Substitutions in a minibinder against an EthD family reductase

The target is an EthD family reductase from Gammaproteobacteria, or possibly one domain of it.

Target sequence: MSVILYVSYTGTAQDRFDREYYSHKHVPMVIEAWKACGLVSAQALYPLSLDENQPGTVAICECVFRDEAALEAALSAPGTPALVADVPNFTDLAGQHHRGAPL

The binder is a helical protein of 81 residues.

Starting binder sequence: SKSLRELMADLRAAFAAVRRDPTAATRRQLAKVITQILNFTKDFKENGDPGDREMTRTVRQAERLLVEVARGPLLIMMGEN

Predicted complex (target, then binder):
């Protein structure tokens, strides 16, 4: 049963979130770090619009894993520390992680 | 420049700071220390003496600590059970 990890960032249009870096540098790092753990796909999604003042979702990464064991292995993978350390290169916002399964 | 053991102590301190007060500043300091250790261990693997038993052991310890700490920010910030 596939398991999905959503990594979301909450903020406004005023918060720094470097979409070019996230899509073209960070997400490829995620794929490289987690492909051996059973990552099936990773892609960044962005809202069609952002409010200047009302917080909302500024970005989401959808990370699909083969199963729950693959997701658990990714959290402890040797490449994962580099992913955590890379976050300030595209945002000062904290990531929020959610787990889901398709029906 | 700091030794690997000093960087590991810095990592523990930076992780504790994020746990106590998860701000952009504490998260940035944690990222900095993680990067310093990753750079050190990469340099040792590429340029160091593989026969240095003590440094090899310390690098393995640092790698385990990095993994342990990296899980922490994910668990703390997300509230995942």
């Amino acid at each position: 049963m596939s398991v999905i990890l959503y990594v979301s960032y909450t903020g406004t249009a005023q918060d720094r979130f470097d979409r070019e870096y996230y899509s073209h540098k960070h997400v490829p790092m995620v794929i490289e770090a987690w492909k051996a753990c059973g990552l099936v796909s990773a892609q960044a999604l962005y809202p069609l619009s952002l409010d200047e003042n009302q917080p909302g979702t500024v970005a989401i990464c959808e990370c699909v894993f083969r199963d729950e064991a693959a997701l658990e292995a990714a959290l402890s993978a040797p490449g994962t520390p580099a992913l955590v350390a890379d976050v300030p290169n595209f945002t000062d916002l904290a990531g929020q992680h959610h787990r889901g399964a398709p029906l | 420049s700091k030794s690997l053991r000093e960087l590991m102590a810095d990592l523990r301190a930076a992780f504790a700071a994020v746990r106590r007060d998860p701000t952009a500043a504490t998260r940035r300091q944690l990222a900095k220390v993680i990067t310093q250790i990753l750079n050190f261990t990469k340099d040792f693997k590429e340029n160091g003496d593989p026969g240095d038993r003590e440094m090899t052991r310390t690098v393995r310890q640092a790698e385990r600590l990095l993994v342990e700490v990296a899980r922490g920010p994910l668990l703390i910030m997300m509230g995942e059970n």

The site combines helical target residues, including Leu75, Ser76, Pro81, Val84 and Ala85, with a loop from Asp92 to Gly95 and the strand bearing His97. The binder faces it with its second and third helices. All structures and effects here are computed, and none has been confirmed by experiment. Each mutant is compared with the parent sequence, the best design so far, and its substitutions, always in the binder, are kept only if it improves on that parent.

Problem 1. What does Leu38Gln, in the second helix, do to predicted binding?

Solution. Predicted binding is about the same. Glutamine rests against target Ala82 as leucine does, suggesting that this contact accepts a polar side chain of similar reach. Elsewhere, binder Ile34 gains a contact with target Val84, while binder Met77 loses target Ala94.

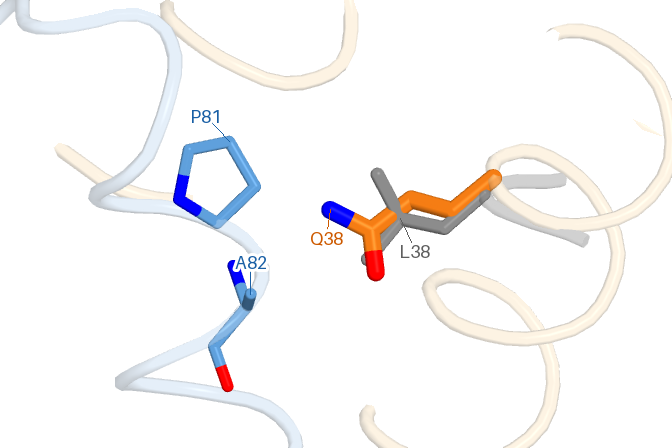
Leu38Gln is shown near target Pro81 and Ala82, with the old side chain gray, the new one orange and target residues blue. Here and below, any dashes link polar atoms that lie close in one sampled model; the description keeps to bonds found in a majority of the models.

Problem 2. How does a mutant combining Leu38Ile, Arg71Phe and Leu74His fare?

Solution. It is predicted to bind far more weakly, with no reliable placement on the target. In the parent, binder Leu38 touches target Ala82, Arg71 touches target Leu75 and hydrogen-bonds to Ser76, and Leu74 lies against target Leu75 and His97. Phenylalanine cannot make that hydrogen bond and histidine is more polar than leucine, but no single substitution can be blamed.

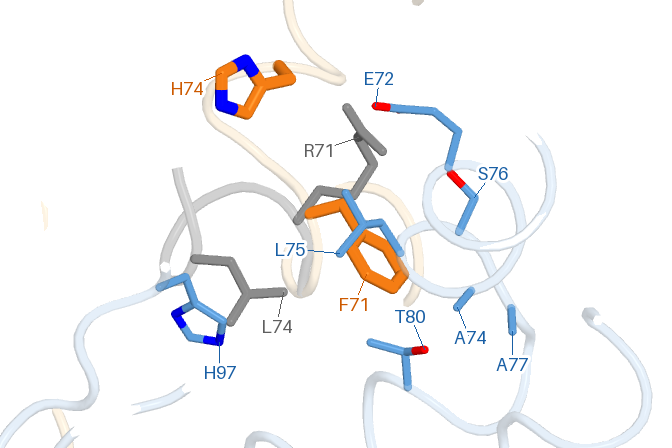
Arg71Phe and Leu74His are overlaid on the parent's pose near target Leu75, Ser76 and His97.

Problem 3. What follows from Ala70Ser, in the third helix?

Solution. The prediction is essentially unchanged. Serine keeps alanine's contacts with target Thr80 and Pro81, and binder Ile34 again reaches target Val84. There seems to be room for a small hydroxyl group, but no benefit from it.

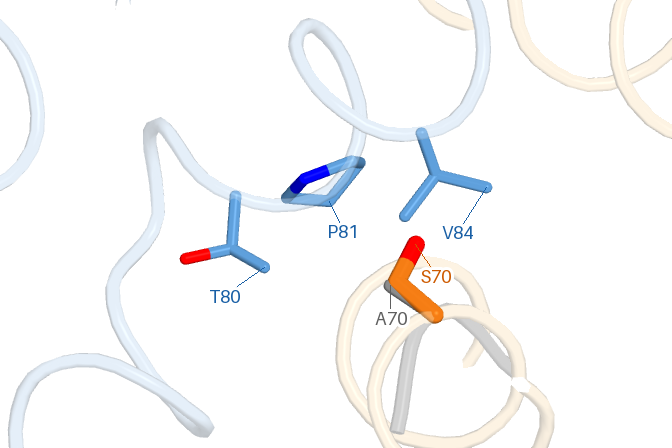
Ala70Ser is shown with target Thr80, Pro81 and Val84.

Problem 4. What is the effect of Val67Phe, in the third helix?

Solution. This mutant is predicted to bind much more weakly. Valine sits against target Ser76, whereas with phenylalanine the complex has no dependable arrangement. The ring is probably too large for a place where the two proteins lie close together.

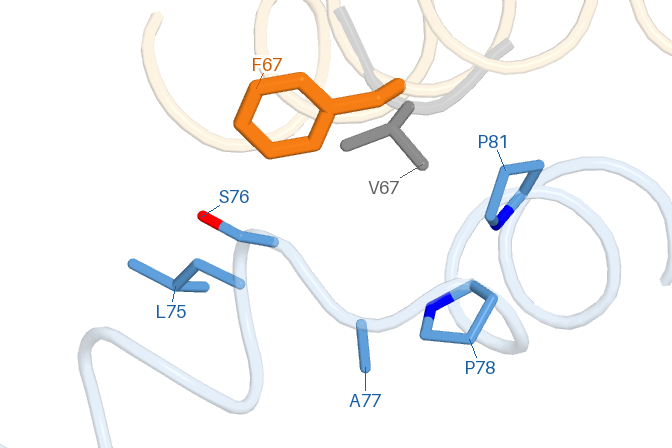
Val67Phe is shown near target Leu75, Ser76 and Pro81.

Problem 5. How does Ala24Tyr, early in the second helix, compare with the parent sequence?

Solution. It is predicted to bind more weakly. Tyrosine touches target Asp92, as alanine does, but the salt bridge from binder Arg28 to that aspartate disappears. Positions 24 and 28 are one helical turn apart, so the ring may crowd the charge pair.

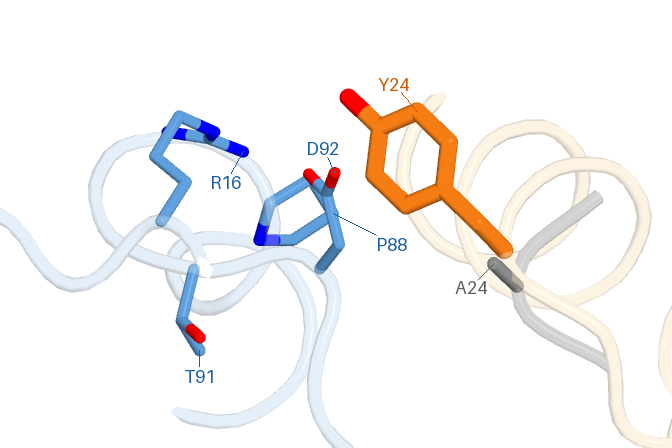
Ala24Tyr is shown with target Arg16, Pro88, Thr91 and Asp92.

Problem 6. What does Thr35Met do in the second helix?

Solution. The binder is predicted to bind more weakly. Threonine only grazes target Ala85, while the longer methionine packs against it. The contacts do not explain the loss, and they show that added contact need not be an improvement.

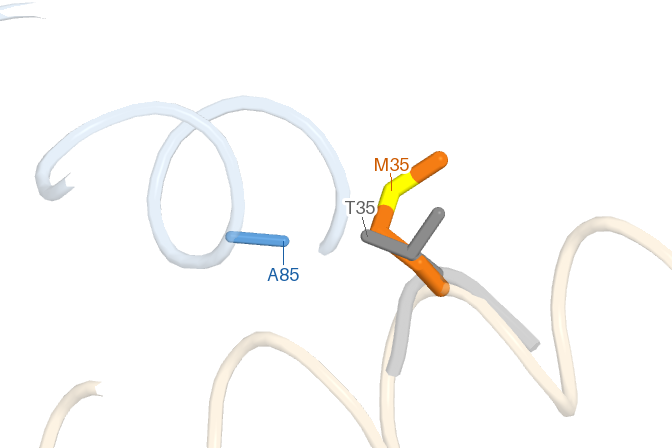
Thr35Met is shown beside target Ala85.

Problem 7. What happens with Arg27Lys, in the second helix?

Solution. The mutant is predicted to bind far more weakly. Arginine hydrogen-bonds to the backbone of target Asp92 and lies against Ala94. Lysine only brushes the area, and binder Met77 loses target Ala94 too. Since both residues are positive, the important feature appears to be arginine's longer reach and flat guanidinium group, with its several hydrogen-bond donors.

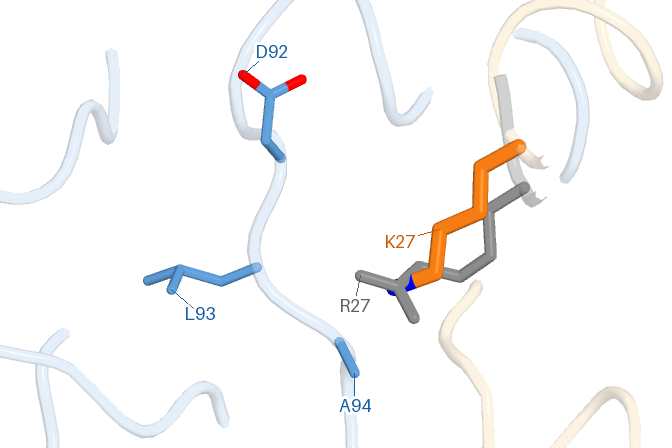
Arg27Lys is shown with target Asp92, Leu93 and Ala94.

Problem 8. How does Leu38His fare?

Solution. It is predicted to bind more weakly. Leucine's contact with target Ala82 is lost, and histidine finds no lasting replacement. Because glutamine is tolerated here, polarity alone is an unlikely cause; the rigid ring may simply fit less well than a flexible chain.

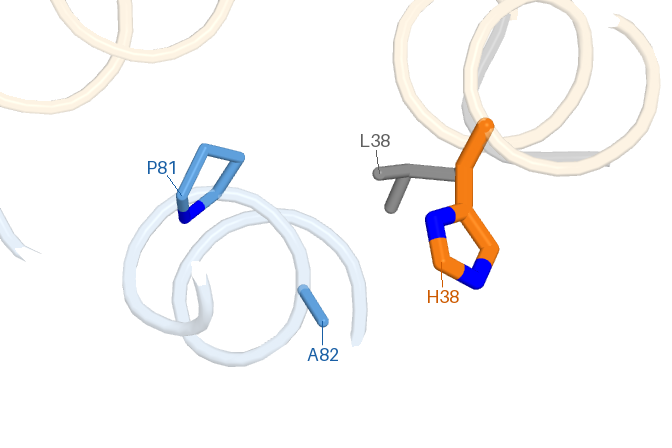
Leu38His is shown near target Pro81 and Ala82.

Problem 9. What is the effect of Arg27Met?

Solution. Here the binder is predicted to bind much more weakly. Methionine's side chain cannot donate the hydrogen bond to the target Asp92 backbone, and it leaves Ala94, only skimming Val84. Binder Met77 also loses target Ala94, and a new contact between binder Ile34 and target Val84 does not compensate. Together with lysine, this suggests that neither charge nor a long nonpolar chain can stand in for arginine.

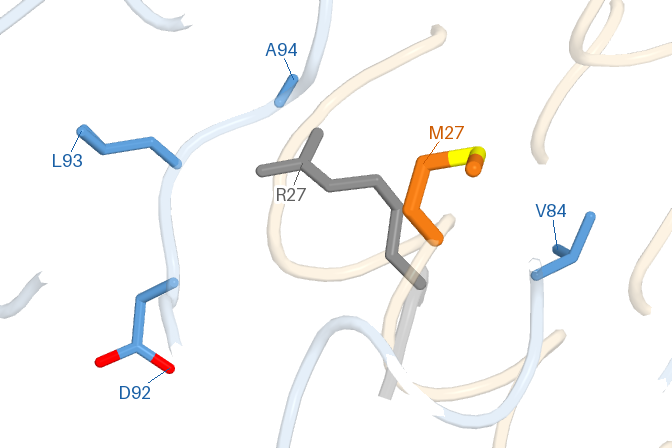
Arg27Met is shown with target Val84, Asp92, Leu93 and Ala94.

Problem 10. What do Ala31Met, Leu74Ile and Met78Asn do together?

Solution. The combination is predicted to bind far more weakly and yields no trustworthy complex. In the parent, binder Ala31 fits against target Ala85 and Pro88, Leu74 against target Leu75 and His97, and Met78 against target His97. Crowding at 31, altered branching at 74 and a shorter, polar residue at 78 could each contribute.

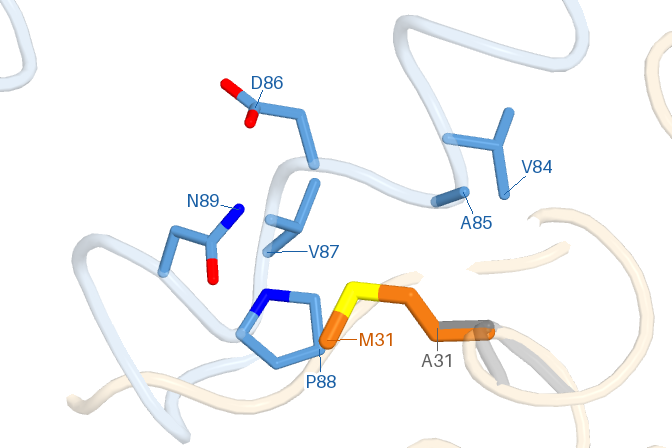
Ala31Met is overlaid on the parent's pose near target Val84, Ala85 and Pro88.

Problem 11. How does Arg71Tyr, in the third helix, change the prediction?

Solution. The mutant is predicted to bind much more weakly, and its position on the target becomes uncertain. Arginine both lies along target Leu75 and hydrogen-bonds to Ser76. Tyrosine can form hydrogen bonds too, but its stiff, uncharged ring probably cannot serve both roles here.

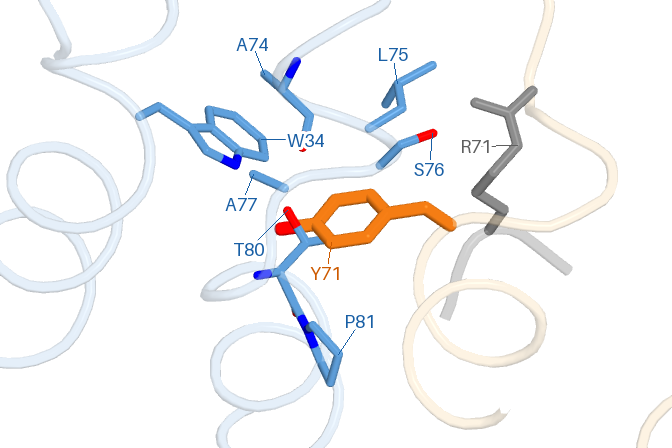
Arg71Tyr is overlaid on the parent's pose near target Trp34, Leu75 and Ser76.

Problem 12. What comes of combining Arg27Lys, Met77Glu and Glu80Asn?

Solution. This mutant is predicted to bind far more weakly. Lysine again lacks arginine's hydrogen bond to the target Asp92 backbone. Binder position 77 trades target Ala94 for Gly95, and position 80, in the terminal loop, loses a faint contact with target Arg99. Arg27Lys causes a large loss alone, so little can be concluded about the other two.

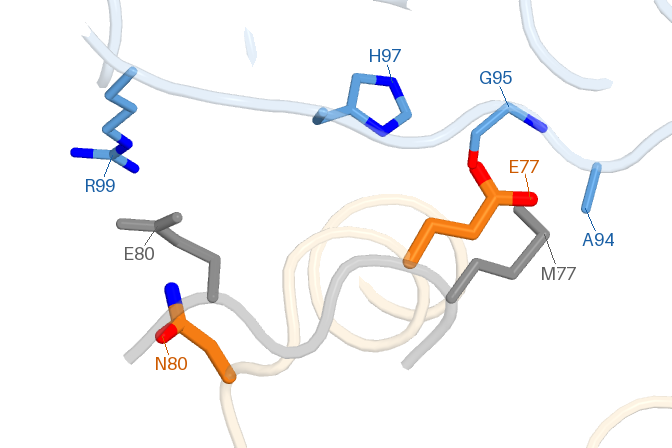
Met77Glu and Glu80Asn are shown with target Ala94, Gly95, His97 and Arg99.

Problem 13. What does Pro22Asn do in the loop before the second helix?

Solution. The mutant is predicted to bind more tightly and becomes the parent sequence. Neither residue makes a stable contact with the target. Binder Ile34 gains target Val84, but that also occurs in mutants that do not improve, so it is not a sufficient explanation. Releasing proline's backbone constraint may let the helix settle differently.

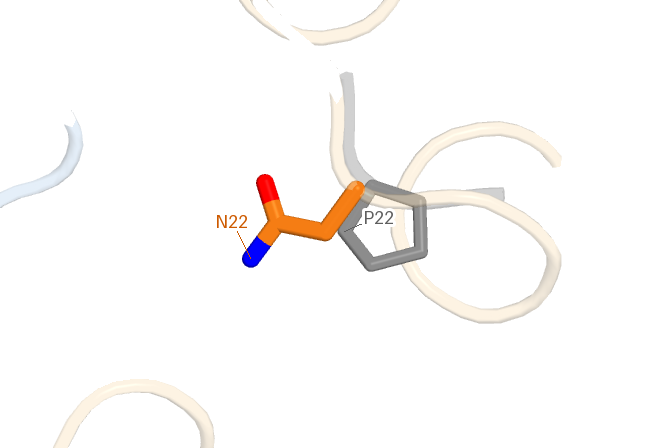
Pro22Asn is shown with no target residue near enough to draw.

Problem 14. How do Ala31Phe, Leu66Phe and Leu74Asn fare together?

Solution. The binder is predicted to bind much more weakly, with no convincing placement. Rings replace binder Ala31, which meets target Ala85 and Pro88, and Leu66, which meets target Pro81. Asparagine removes the nonpolar side chain that faces target Leu75 and His97. Crowding and lost packing are both plausible, and this mutant cannot separate them.

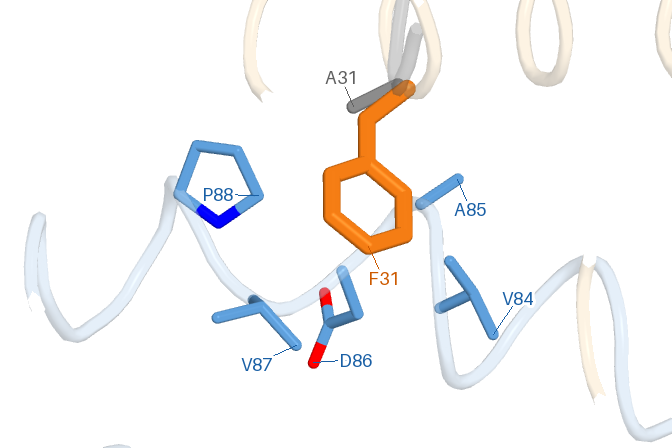
Ala31Phe is overlaid on the parent's pose near target Val84, Ala85 and Pro88.

Problem 15. What is the effect of Leu66Ile, in the third helix?

Solution. It is predicted to bind far more weakly. Both isomers touch target Pro81, so the contacts do not account for the drop. Isoleucine branches closer to the backbone, which may disturb the helix or its fit against the proline ring.

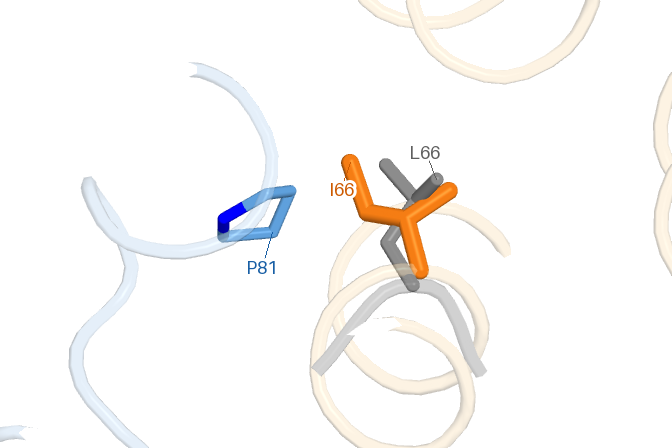
Leu66Ile is shown beside target Pro81.

Problem 16. What happens when Leu38Ala, Ala70Gly and Met77Gln are combined?

Solution. The mutant is predicted to bind more weakly. Binder Ala38 falls short of target Ala82, and Gly70 keeps only a light touch on target Thr80 and Pro81. In the current parent, binder Met77 packs against target Ala94 and Gly95 and shares a backbone hydrogen bond with His97, whereas Gln77 merely grazes that histidine. Contact thins at all three positions, leaving their separate effects unknown.

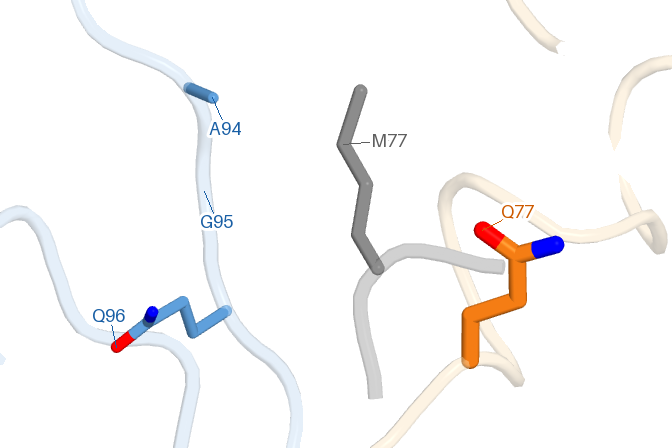
Met77Gln is shown with target Ala94, Gly95 and Gln96.

Problem 17. What happens when Pro73Phe, Met77Gln and Glu80Leu are combined?

Solution. This mutant is predicted to bind more tightly, and all three substitutions enter the parent sequence. Binder Phe73 reaches target Val84, where proline has no steady contact, and binder Leu74 now meets that valine too. Gln77 hydrogen-bonds to the backbone of target Gly95, packs against Gly95 and His97, and keeps the backbone bond to His97. Position 80 has no stable target contact before or after.

Covering a nonpolar valine, removing a proline from a helix and adding a hydrogen bond could all help, but none is tested alone. Gln77 behaves differently in Problem 16, so its contacts seem to depend on the surrounding sequence.

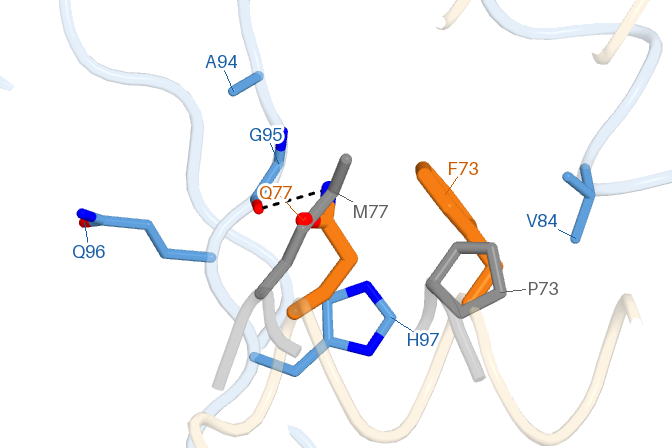
Met77Gln and Pro73Phe are shown with target Val84, Gly95 and His97.

Problem 18. What do Arg28Trp, Arg71Tyr and Gln77His do together?

Solution. The binder is predicted to bind far more weakly, and it adopts a different pose. Binder Arg28 loses its salt bridge to target Asp92, Arg71 its hydrogen bond to target Ser76 and the salt bridge it now makes with Glu72, and Gln77 its bonds to target Gly95 and His97. Trp28 lands on another patch, including target Leu45, Tyr46 and Ile60, without making up the loss. Arg71Tyr alone is very costly in an earlier parent, so the other two cannot be judged separately.

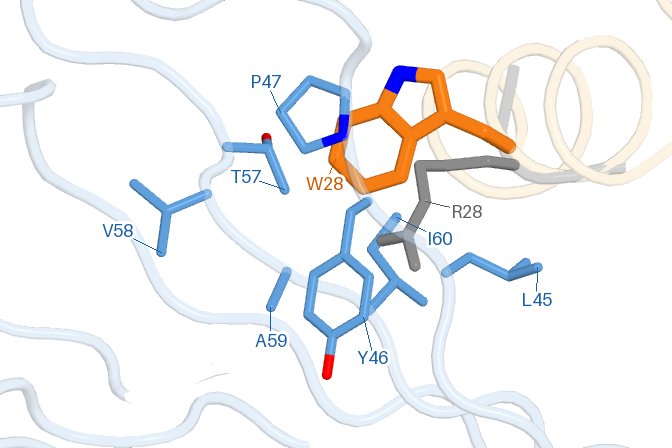
Arg28Trp is shown near target Leu45, Tyr46, Pro47 and Ile60, with the old binder overlaid on the new pose.

Problem 19. How does Leu75Val, in the binder's third helix, fare?

Solution. Predicted binding stays about level, and the parent sequence is retained. The binder's leucine only brushes the target's own Leu75, and valine makes no persistent contact. So marginal a contact appears dispensable.

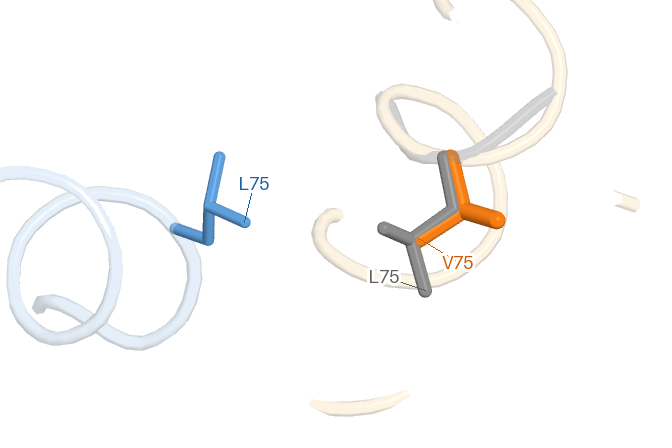
Binder Leu75Val is shown near target Leu75.

The best design overall carries Pro22Asn, Pro73Phe, Met77Gln and Glu80Leu. It is predicted to bind far more tightly than the starting binder, with a confidently modelled interface.

Final binder sequence: SKSLRELMADLRAAFAAVRRDNTAATRRQLAKVITQILNFTKDFKENGDPGDREMTRTVRQAERLLVEVARGFLLIQMGLN

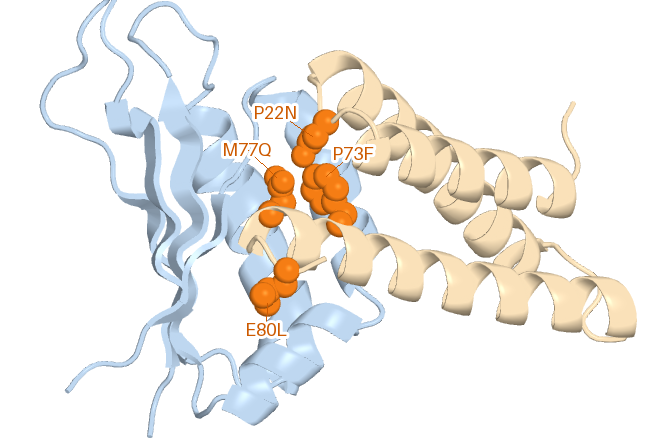
The final complex is shown with the target pale blue, the binder pale orange and the side chains that differ from the start as orange spheres.

For this target, the predictions favor polar anchors around a closely fitted, mostly nonpolar center. The best supported anchors are binder Arg27, bonded to the backbone of target Asp92, and binder Arg71, which engages target Glu72, Leu75 and Ser76. Binder Arg28 pairs with target Asp92 despite the like charge of target Arg16 nearby, and a small residue at binder position 24 seems to preserve that pair.

Against the target's surface from Ser76 to Pro88, the predictions favor leucine at binder position 66, a compact valine at 67, alanine or serine at 70, and leucine or glutamine at 38. Binder Ala31, Ile34, Leu74 and Met78 supply further packing, though none is varied alone. Binder Phe73 over target Val84 and Gln77 beside target Gly95 and His97 are favored as part of a set with Leu80, and away from the interface asparagine is preferred to proline at binder position 22.

In the binder, the predictions argue against lysine or methionine at 27, aromatic rings at 24, 38, 67 and 71, methionine at 35 and isoleucine at 66. Even a chemically conservative substitution can carry a large predicted cost when it changes the shape of a contacting side chain.